The target is a sulfotransferase domain protein from Pseudomonadota: MTRPHSIAEMQAVDQLFVTQASLRRGLEYQPDTSDIFISPYAKCGTTWMQQIVHGLRTGGSMDFDEITQVVPWLELAWDMGADVNAPQVATPRAFKSHLGWDDIPKGGRYITVLRDPLDAMISLFNFLDGWRFEAGSISLADFADYYLDRAESNNYWTHAASWWRQRMRPEVLLLSFEGLKKNLPGTVARVADFMGVADNPDLREIATRQAGFDFMKTHGTQFDDHLLRAARDEACGLLPGGTATKVATGKIGAGKPLISADIRASFDARWQEVMTAEFGLSSYQALLSALDQHNHAGR

The starting design is a 77-residue minibinder: MNGNRDLFELVPYYLEEGMEELKASQNLTDEEAAMVRKALEELKAEKGGEPITAWDLREALKDAPDSLQNKVDTLIF

Co-folded model of the target and the binder:
Amino acid sequence: MTRPHSIAEMQAVDQLFVTQASLRRGLEYQPDTSDIFISPYAKCGTTWMQQIVHGLRTGGSMDFDEITQVVPWLELAWDMGADVNAPQVATPRAFKSHLGWDDIPKGGRYITVLRDPLDAMISLFNFLDGWRFEAGSISLADFADYYLDRAESNNYWTHAASWWRQRMRPEVLLLSFEGLKKNLPGTVARVADFMGVADNPDLREIATRQAGFDFMKTHGTQFDDHLLRAARDEACGLLPGGTATKVATGKIGAGKPLISADIRASFDARWQEVMTAEFGLSSYQALLSALDQHNHAGR
Amino acid sequence: MNGNRDLFELVPYYLEEGMEELKASQNLTDEEAAMVRKALEELKAEKGGEPITAWDLREALKDAPDSLQNKVDTLIF
Repeated sequence: MTRPHSIAEMQAVDQLFVTQASLRRGLEYQPDTSDIFISPYAKCGTTWMQQIVHGLRTGGSMDFDEITQVVPWLELAWDMGADVNAPQVATPRAFKSHLGWDDIPKGGRYITVLRDPLDAMISLFNFLDGWRFEAGSISLADFADYYLDRAESNNYWTHAASWWRQRMRPEVLLLSFEGLKKNLPGTVARVADFMGVADNPDLREIATRQAGFDFMKTHGTQFDDHLLRAARDEACGLLPGGTATKVATGKIGAGKPLISADIRASFDARWQEVMTAEFGLSSYQALLSALDQHNHAGR
Repeated sequence: MNGNRDLFELVPYYLEEGMEELKASQNLTDEEAAMVRKALEELKAEKGGEPITAWDLREALKDAPDSLQNKVDTLIF
């Protein structure tokens, strides 16, 4: 069994990771009004927000092997043999998702975390390298082209636009990865208010500490998806524990394409085509400024 | 979150001949690549053969400009 060495081979594996049957069962879920959905695009802060929400709803419980066991991934739950209607270890129920607004089941409450799209792409590339594809076998430039060419119904920009359009809804909270980094205590307080958790400084302090980088680093195996990968690797035709050490040979695939200037220009063009065209947001930084003003004015 | 990602076998390669490849694959400027090279040299000296992780690199670059910190965070988050 060999790991993918091309975008096309990687995509074939990706289709097996979350099956269409599992996605359909997730889309059929009927939320309770108290349910919390954490639905960033991939690599925009999902795990971090799962920890914040779980800490707030439990008073800081770390009683799990991996965070997605207690804050389940809606699209993947069926493939994992889980029942999304089952009681969770705490109320309100909380779910991880990567769905855009148009697809996500309605009737609950929603937290979306946005991240600089180039950073999200590079984070995804780093996350998949050595797992979903043979380490070093796909260049960042080829991965960036793949990321830019993803379907109109499921790409970073249409996902971000779908949530930004909903920012005025009382059941929708938009945050940014950069904002979480800059002011974690303030972010935890805002999430607590959104969830309707009583104004409890001790609870907010615990949730903030347990979502801090030092704490999550110390508990890293609870947040690195190693169990989730182990459960799905065989279904994808991947060997368990997926890393290949090819850099030890000093070779990382063919060619060294020019990446940063062309990639950034392409990402800026996609931002202009989607976010600027609909919302007048000239850049991701303009979105961050508008988000900060939005959140101070009423949330 | 992959902060425990072991960089140990990669560091000798990057310091000897692989820095341009690292620069390209992580979208670093020349100045950022120089800062990363210096951090990896210091970590190699400090660790004395022990594993070097993405968390180690992040800590070594905690005072770097935001642009580099954000790029290093893509190794972890």

The site on the target includes a helical stretch bearing Asp119, Ile122, Ser123, Asn126 and Phe127. Other helices supply Phe177, Lys181, Phe213 and Met216, while loops add charged Arg115 and Asp129 and nonpolar Phe223, Val247, Pro257 and Leu258. All structures and binding effects here are computed, and none has been tested experimentally. Every substitution is in the binder, and each candidate is compared with the current lead, the best design so far.

If leucine 75 to histidine is engineered into this binder, the target is predicted to find it a far looser partner. Leu75, in the binder's fourth helix, only grazes target Asn126, and the histidine variant cannot be placed reliably. So slight a contact does not explain so large a loss.

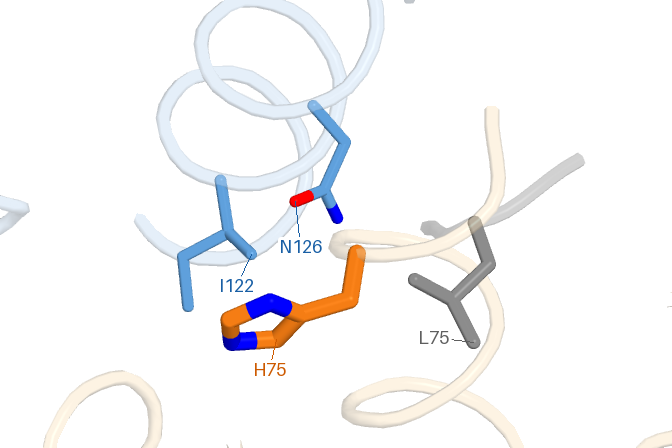
Leucine 75 to histidine, overlaid on the earlier pose, with the old side chain gray, the new one orange, and target Ile122 and Asn126 blue. The close-ups each come from a single predicted structure, whose polar contacts are dashed; the text follows the consensus of the predictions, so the two can differ.

The bottom line on methionine 1 to glutamine, asparagine 2 to phenylalanine and arginine 5 to glutamine is poorer predicted binding. In the binder's opening loop, Met1 rests against target Met216 and Phe223, Asn2 hydrogen-bonds to target Arg229, and Arg5 forms a salt bridge with target Asp129. The candidate has no dependable pose. Lost nonpolar packing or lost polar pairing could be responsible.

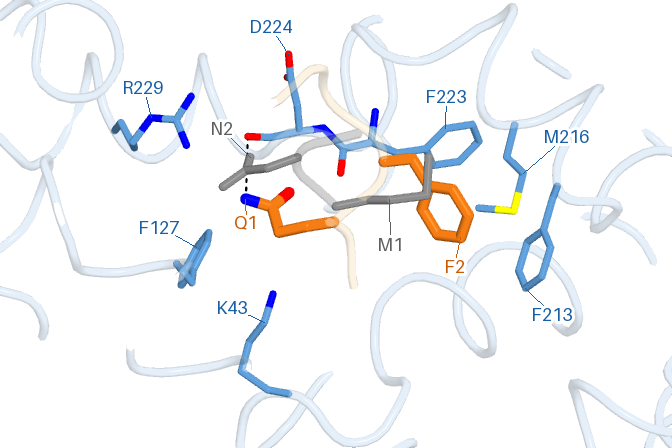
Methionine 1 to glutamine and asparagine 2 to phenylalanine, with target Phe127, Met216, Phe223 and Arg229.

The candidate combining alanine 24 to leucine, aspartate 73 to histidine and phenylalanine 77 to glutamine is modeled as a far worse binder than the current lead. Binder Ala24 hardly reaches the target, but Asp73 pairs with target Lys181, and the terminal Phe77 lies against target Phe177 and Phe213. No convincing complex emerges, plausibly because a charge pair and an aromatic contact are removed together.

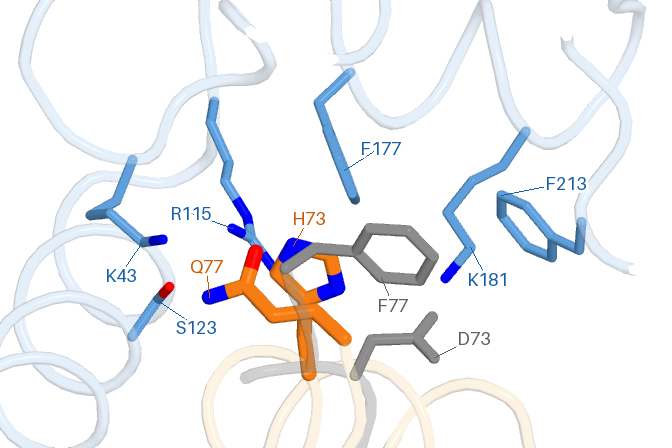
Phenylalanine 77 to glutamine and aspartate 73 to histidine, overlaid on the earlier pose, with target Phe177, Lys181 and Phe213.

For glutamine 26 to tyrosine, the computed consequence for complex formation is a gain. Gln26, in the binder's first helix, hydrogen-bonds to target Asn126, whereas the tyrosine leans on target Ile122. The binder shifts, and its Thr74 also loses a hydrogen bond to Asn126. Covering a nonpolar side chain with a ring may outweigh these polar losses. This candidate becomes the current lead.

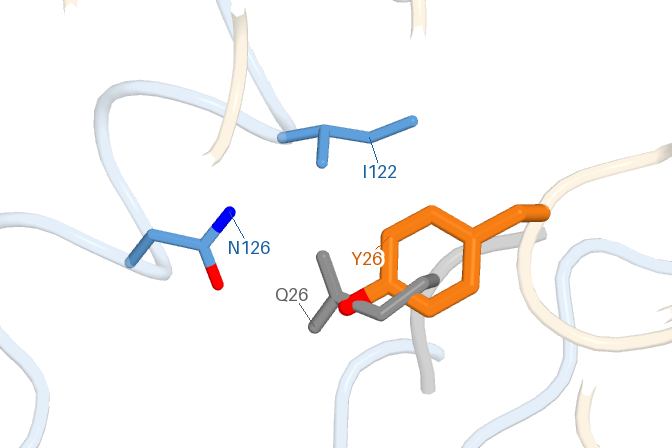
Glutamine 26 to tyrosine, with target Ile122 and Asn126.

I'd call methionine 1 to leucine with glutamate 21 to glutamine a predicted loser for binding. Binder Met1 sits against target Met216 and Phe223, while Glu21 merely brushes target Ile252. The candidate's placement is uncertain. Branched leucine may fit less well than flexible methionine, though the lost charge at position 21 could also matter.

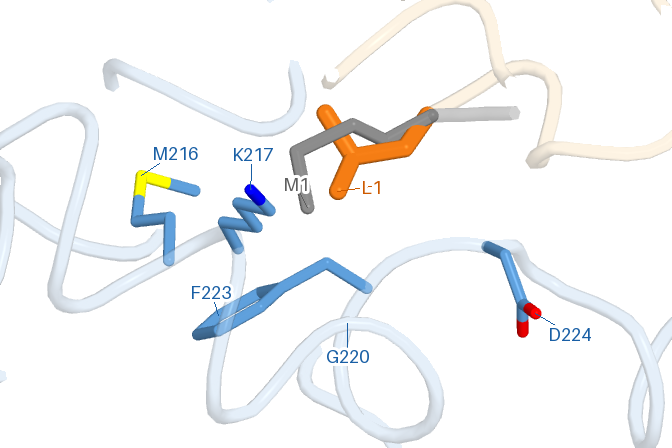
Methionine 1 to leucine, with target Met216 and Phe223.

With glycine 3 to serine, arginine 5 to lysine and lysine 71 to tryptophan built in, the target is expected to find the binder a tighter partner. Binder position 3 makes no lasting contact either way. Lys5 keeps arginine's hydrogen bond to the backbone of target Asn126 and adds one to that of Asp129. Trp71 reaches target Pro257, where Lys71 had no stable partner, and the pose shifts. Aromatic rings pack well on proline, which may contribute. All three substitutions are carried forward.

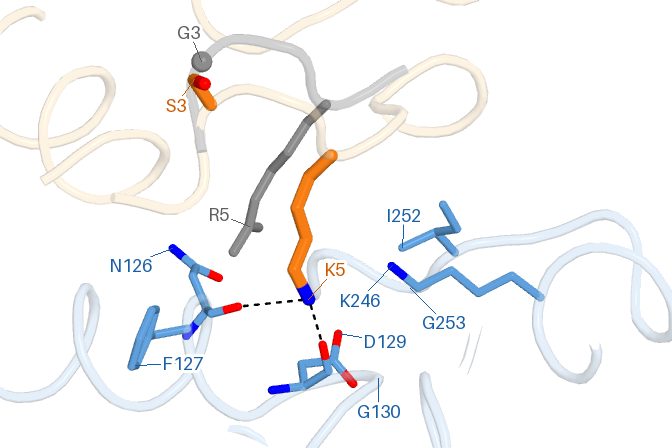
Arginine 5 to lysine and glycine 3 to serine, with target Asn126 and Asp129.

The verdict on glutamine 69 to lysine with leucine 75 to tyrosine is improved predicted binding. Binder position 69 skims target Lys181 before and after, but Tyr75 settles against target Asn126, which leucine scarcely reached. A broad ring can cover an amide, although the histidine result suggests that not every ring will do. Elsewhere, binder Tyr14 and Leu22 gain contact with target Leu258. Both substitutions join the current lead.

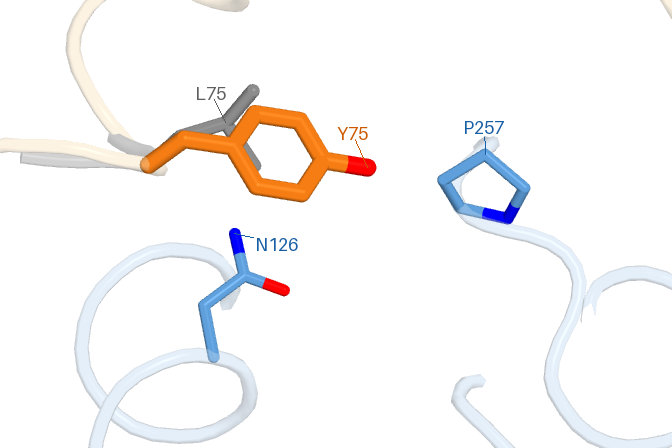
Leucine 75 to tyrosine, with target Asn126 and Pro257.

Against this target, the candidate with asparagine 2 to glycine, aspartate 6 to lysine and aspartate 73 to glutamate is predicted to bind far worse than the current lead. Beforehand, binder Asn2 hydrogen-bonds to the backbone of target Asn126, Asp6 has no regular partner, and Asp73 pairs with target Lys181. Afterward there is no trustworthy pose, so the cause cannot be assigned from this candidate alone.

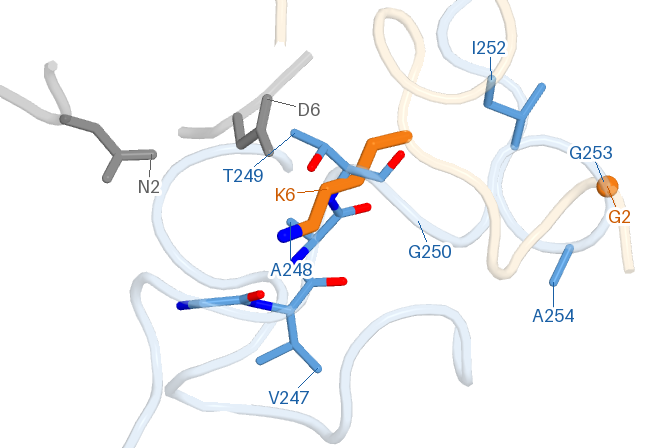
Aspartate 6 to lysine and asparagine 2 to glycine, overlaid on the earlier pose, with target Lys246, Val247 and Ile252.

Lysine 5 to arginine, leucine 10 to glutamate and tyrosine 75 to leucine bring a large computed loss in complex formation. In a shifted pose, binder Arg5 lacks lysine's bond to the target Asn126 backbone and lies near target Arg229, a like charge. Glu10 gives up leucine's packing against target Pro257, and Leu75 retains only a glancing contact with Asn126. Repulsion and reduced packing may both contribute.

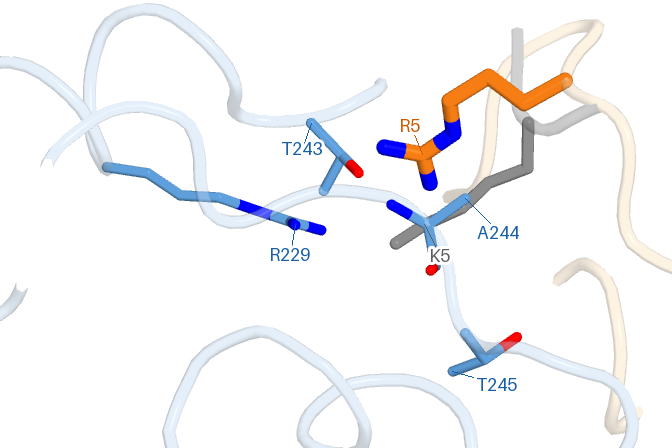
Lysine 5 to arginine, with the old binder overlaid on the new pose near target Arg229, Thr243 and Ala244.

I'd call aspartate 73 to glutamate, taken alone, a heavy loser in predicted binding. Asp73, in the binder's fourth helix, forms the salt bridge to target Lys181, and with glutamate the model cannot settle on a complex. The charge is unchanged and the side chain only one methylene longer, so this position appears to depend on aspartate's particular geometry. This substitution could also account for the earlier loss in which it took part.

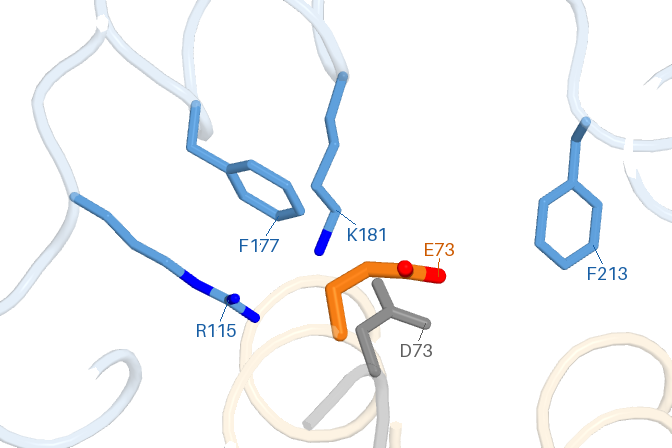
Aspartate 73 to glutamate, overlaid on the earlier pose, with target Arg115 and Lys181.

If asparagine 2 to glutamine, glutamate 46 to lysine and valine 72 to alanine are introduced, the target is predicted to gain a tighter partner. Binder position 2 trades its hydrogen bond to the target Asn126 backbone for packing against Asn126 and Phe127. Positions 46 and 72 have no persistent contact before or after. Binder Asp6 also gains backbone hydrogen bonds with target Thr245 and Val247, so the longer glutamine may help seat the opening loop. All three substitutions are kept.

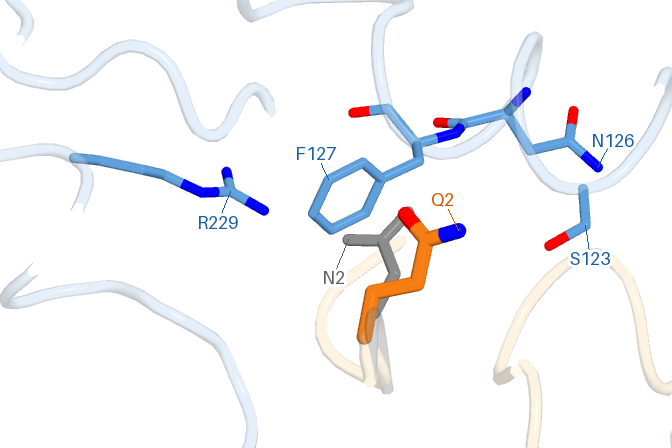
Asparagine 2 to glutamine, with target Asn126 and Phe127.

The bottom line on lysine 5 to arginine with glutamate 9 to glycine is poorer modeled binding. Binder Arg5 keeps the bond to the target Asn126 backbone and replaces lysine's bond to the Asp129 backbone with a salt bridge. Gly9, however, loses glutamate's salt bridge to target Lys246, and glycine tends to destabilize helices. Those costs may dominate, though the two substitutions are not separated.

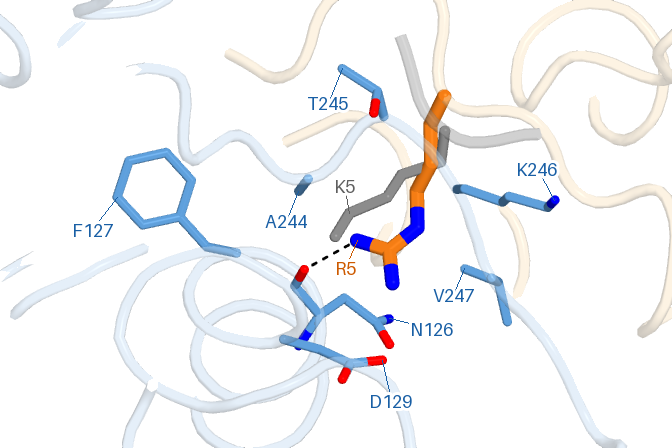
Lysine 5 to arginine, with target Asn126, Asp129 and Val247.

The candidate with tyrosine 14 to leucine and glutamate 59 to aspartate is computed to be a better binder than the current lead. In the binder's first helix, Tyr14 presses against target Leu258, which Leu14 only brushes. Position 59, in the third helix, has no consistent contact in either form. The contacts do not explain the gain, but both substitutions are carried forward.

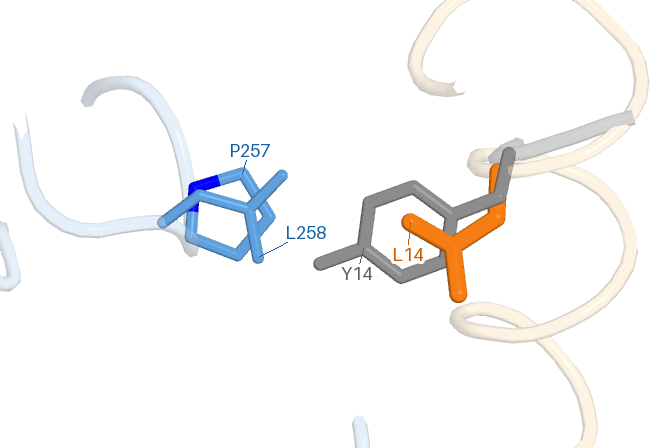
Tyrosine 14 to leucine, with target Pro257 and Leu258.

Leucine 10 to phenylalanine, aspartate 59 to glutamate and threonine 74 to serine make little predicted difference to complex formation. Binder Phe10 spreads over target Val247, Pro257 and Leu258, where leucine just grazed Pro257. Ser74 preserves threonine's packing against target Asp119, Ile122 and Ser123 but loses its hydrogen bonds to Asn126, and position 59 stays uninvolved. Gains and losses may cancel, and the current lead stands.

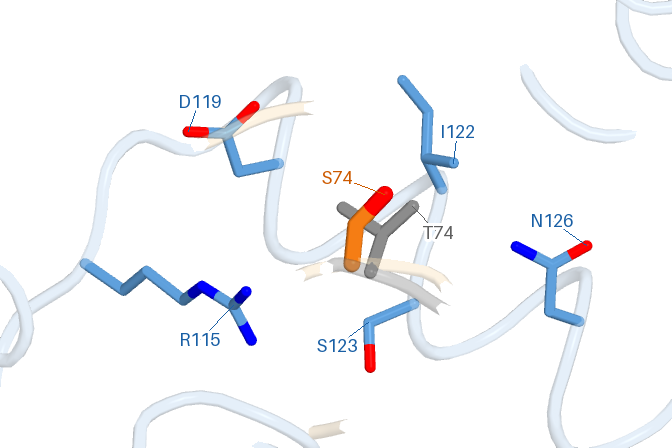
Threonine 74 to serine, with target Asp119, Ile122, Ser123 and Asn126.

I'd call aspartate 59 to leucine with phenylalanine 77 to asparagine a predicted loser by a wide margin. Binder position 59 still has no stable partner. Phe77 contacts target Phe177 and hydrogen-bonds through its backbone to Arg115 and Ser123, whereas Asn77 lies against target Phe127 instead. Binder Met1 and Gln2 lose packing too. The ring probably holds the chain end in place, which a small polar amide may be unable to do.

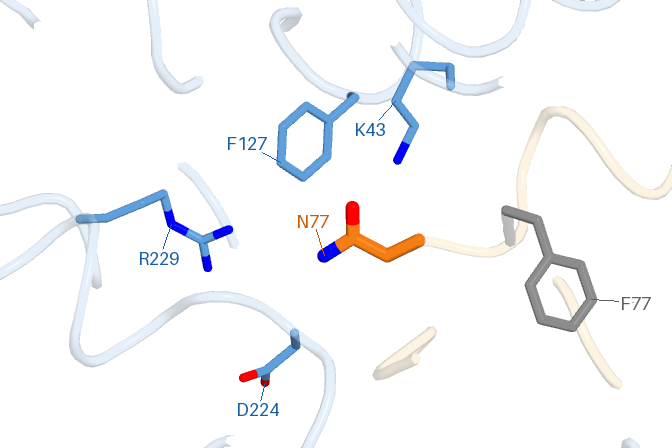
Phenylalanine 77 to asparagine, with the old binder overlaid on the new pose near target Lys43, Phe127, Asp224 and Arg229.

The best design overall is the candidate that introduced Leu14 and Asp59, which also carries Gln2, Ser3, Lys5, Tyr26, Lys46, Lys69, Trp71, Ala72 and Tyr75. It has a confidently modeled interface and is predicted to bind far better than the start.

Its sequence is: MQSNKDLFELVPYLLEEGMEELKASYNLTDEEAAMVRKALEELKAKKGGEPITAWDLRDALKDAPDSLKNWADTYIF

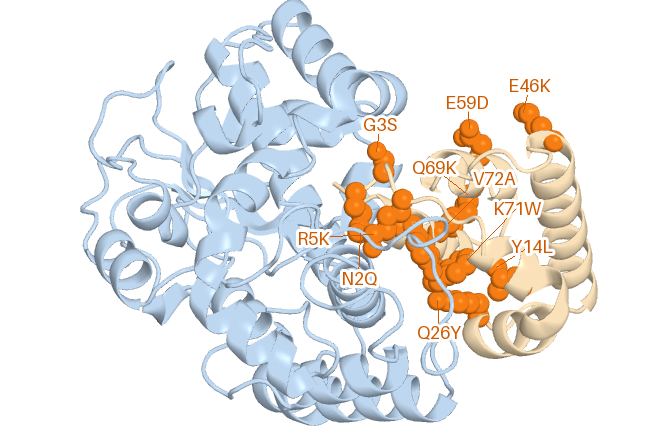
The whole final complex, with the target pale blue, the binder pale orange and side chains that differ from the start as orange spheres.

The predictions favor a binder anchored by its fourth helix and chain end. Aspartate at 73, facing target Lys181, has the most direct support. Grouped substitutions point to phenylalanine at 77 against target Phe177, tyrosine at 75 against Asn126, and tryptophan at 71, which ends up against Ile122 and Leu258. In the opening loop they favor methionine at 1 on target Met216 and Phe223, glutamine at 2 on Asn126 and Phe127, and lysine at 5 bonding to the target backbone. Tyrosine at 26 helps on its own, though it is not among the main final contacts. Binder Trp55 and Arg58 cover target Phe213 in both the starting and final designs but are never varied.

The predictions argue against glutamate at 73 and histidine at 75, each very costly alone. With less certainty, they also disfavor polar amides at 77, replacing Met1, restoring arginine at 5, and placing glycine at 9 or glutamate at 10.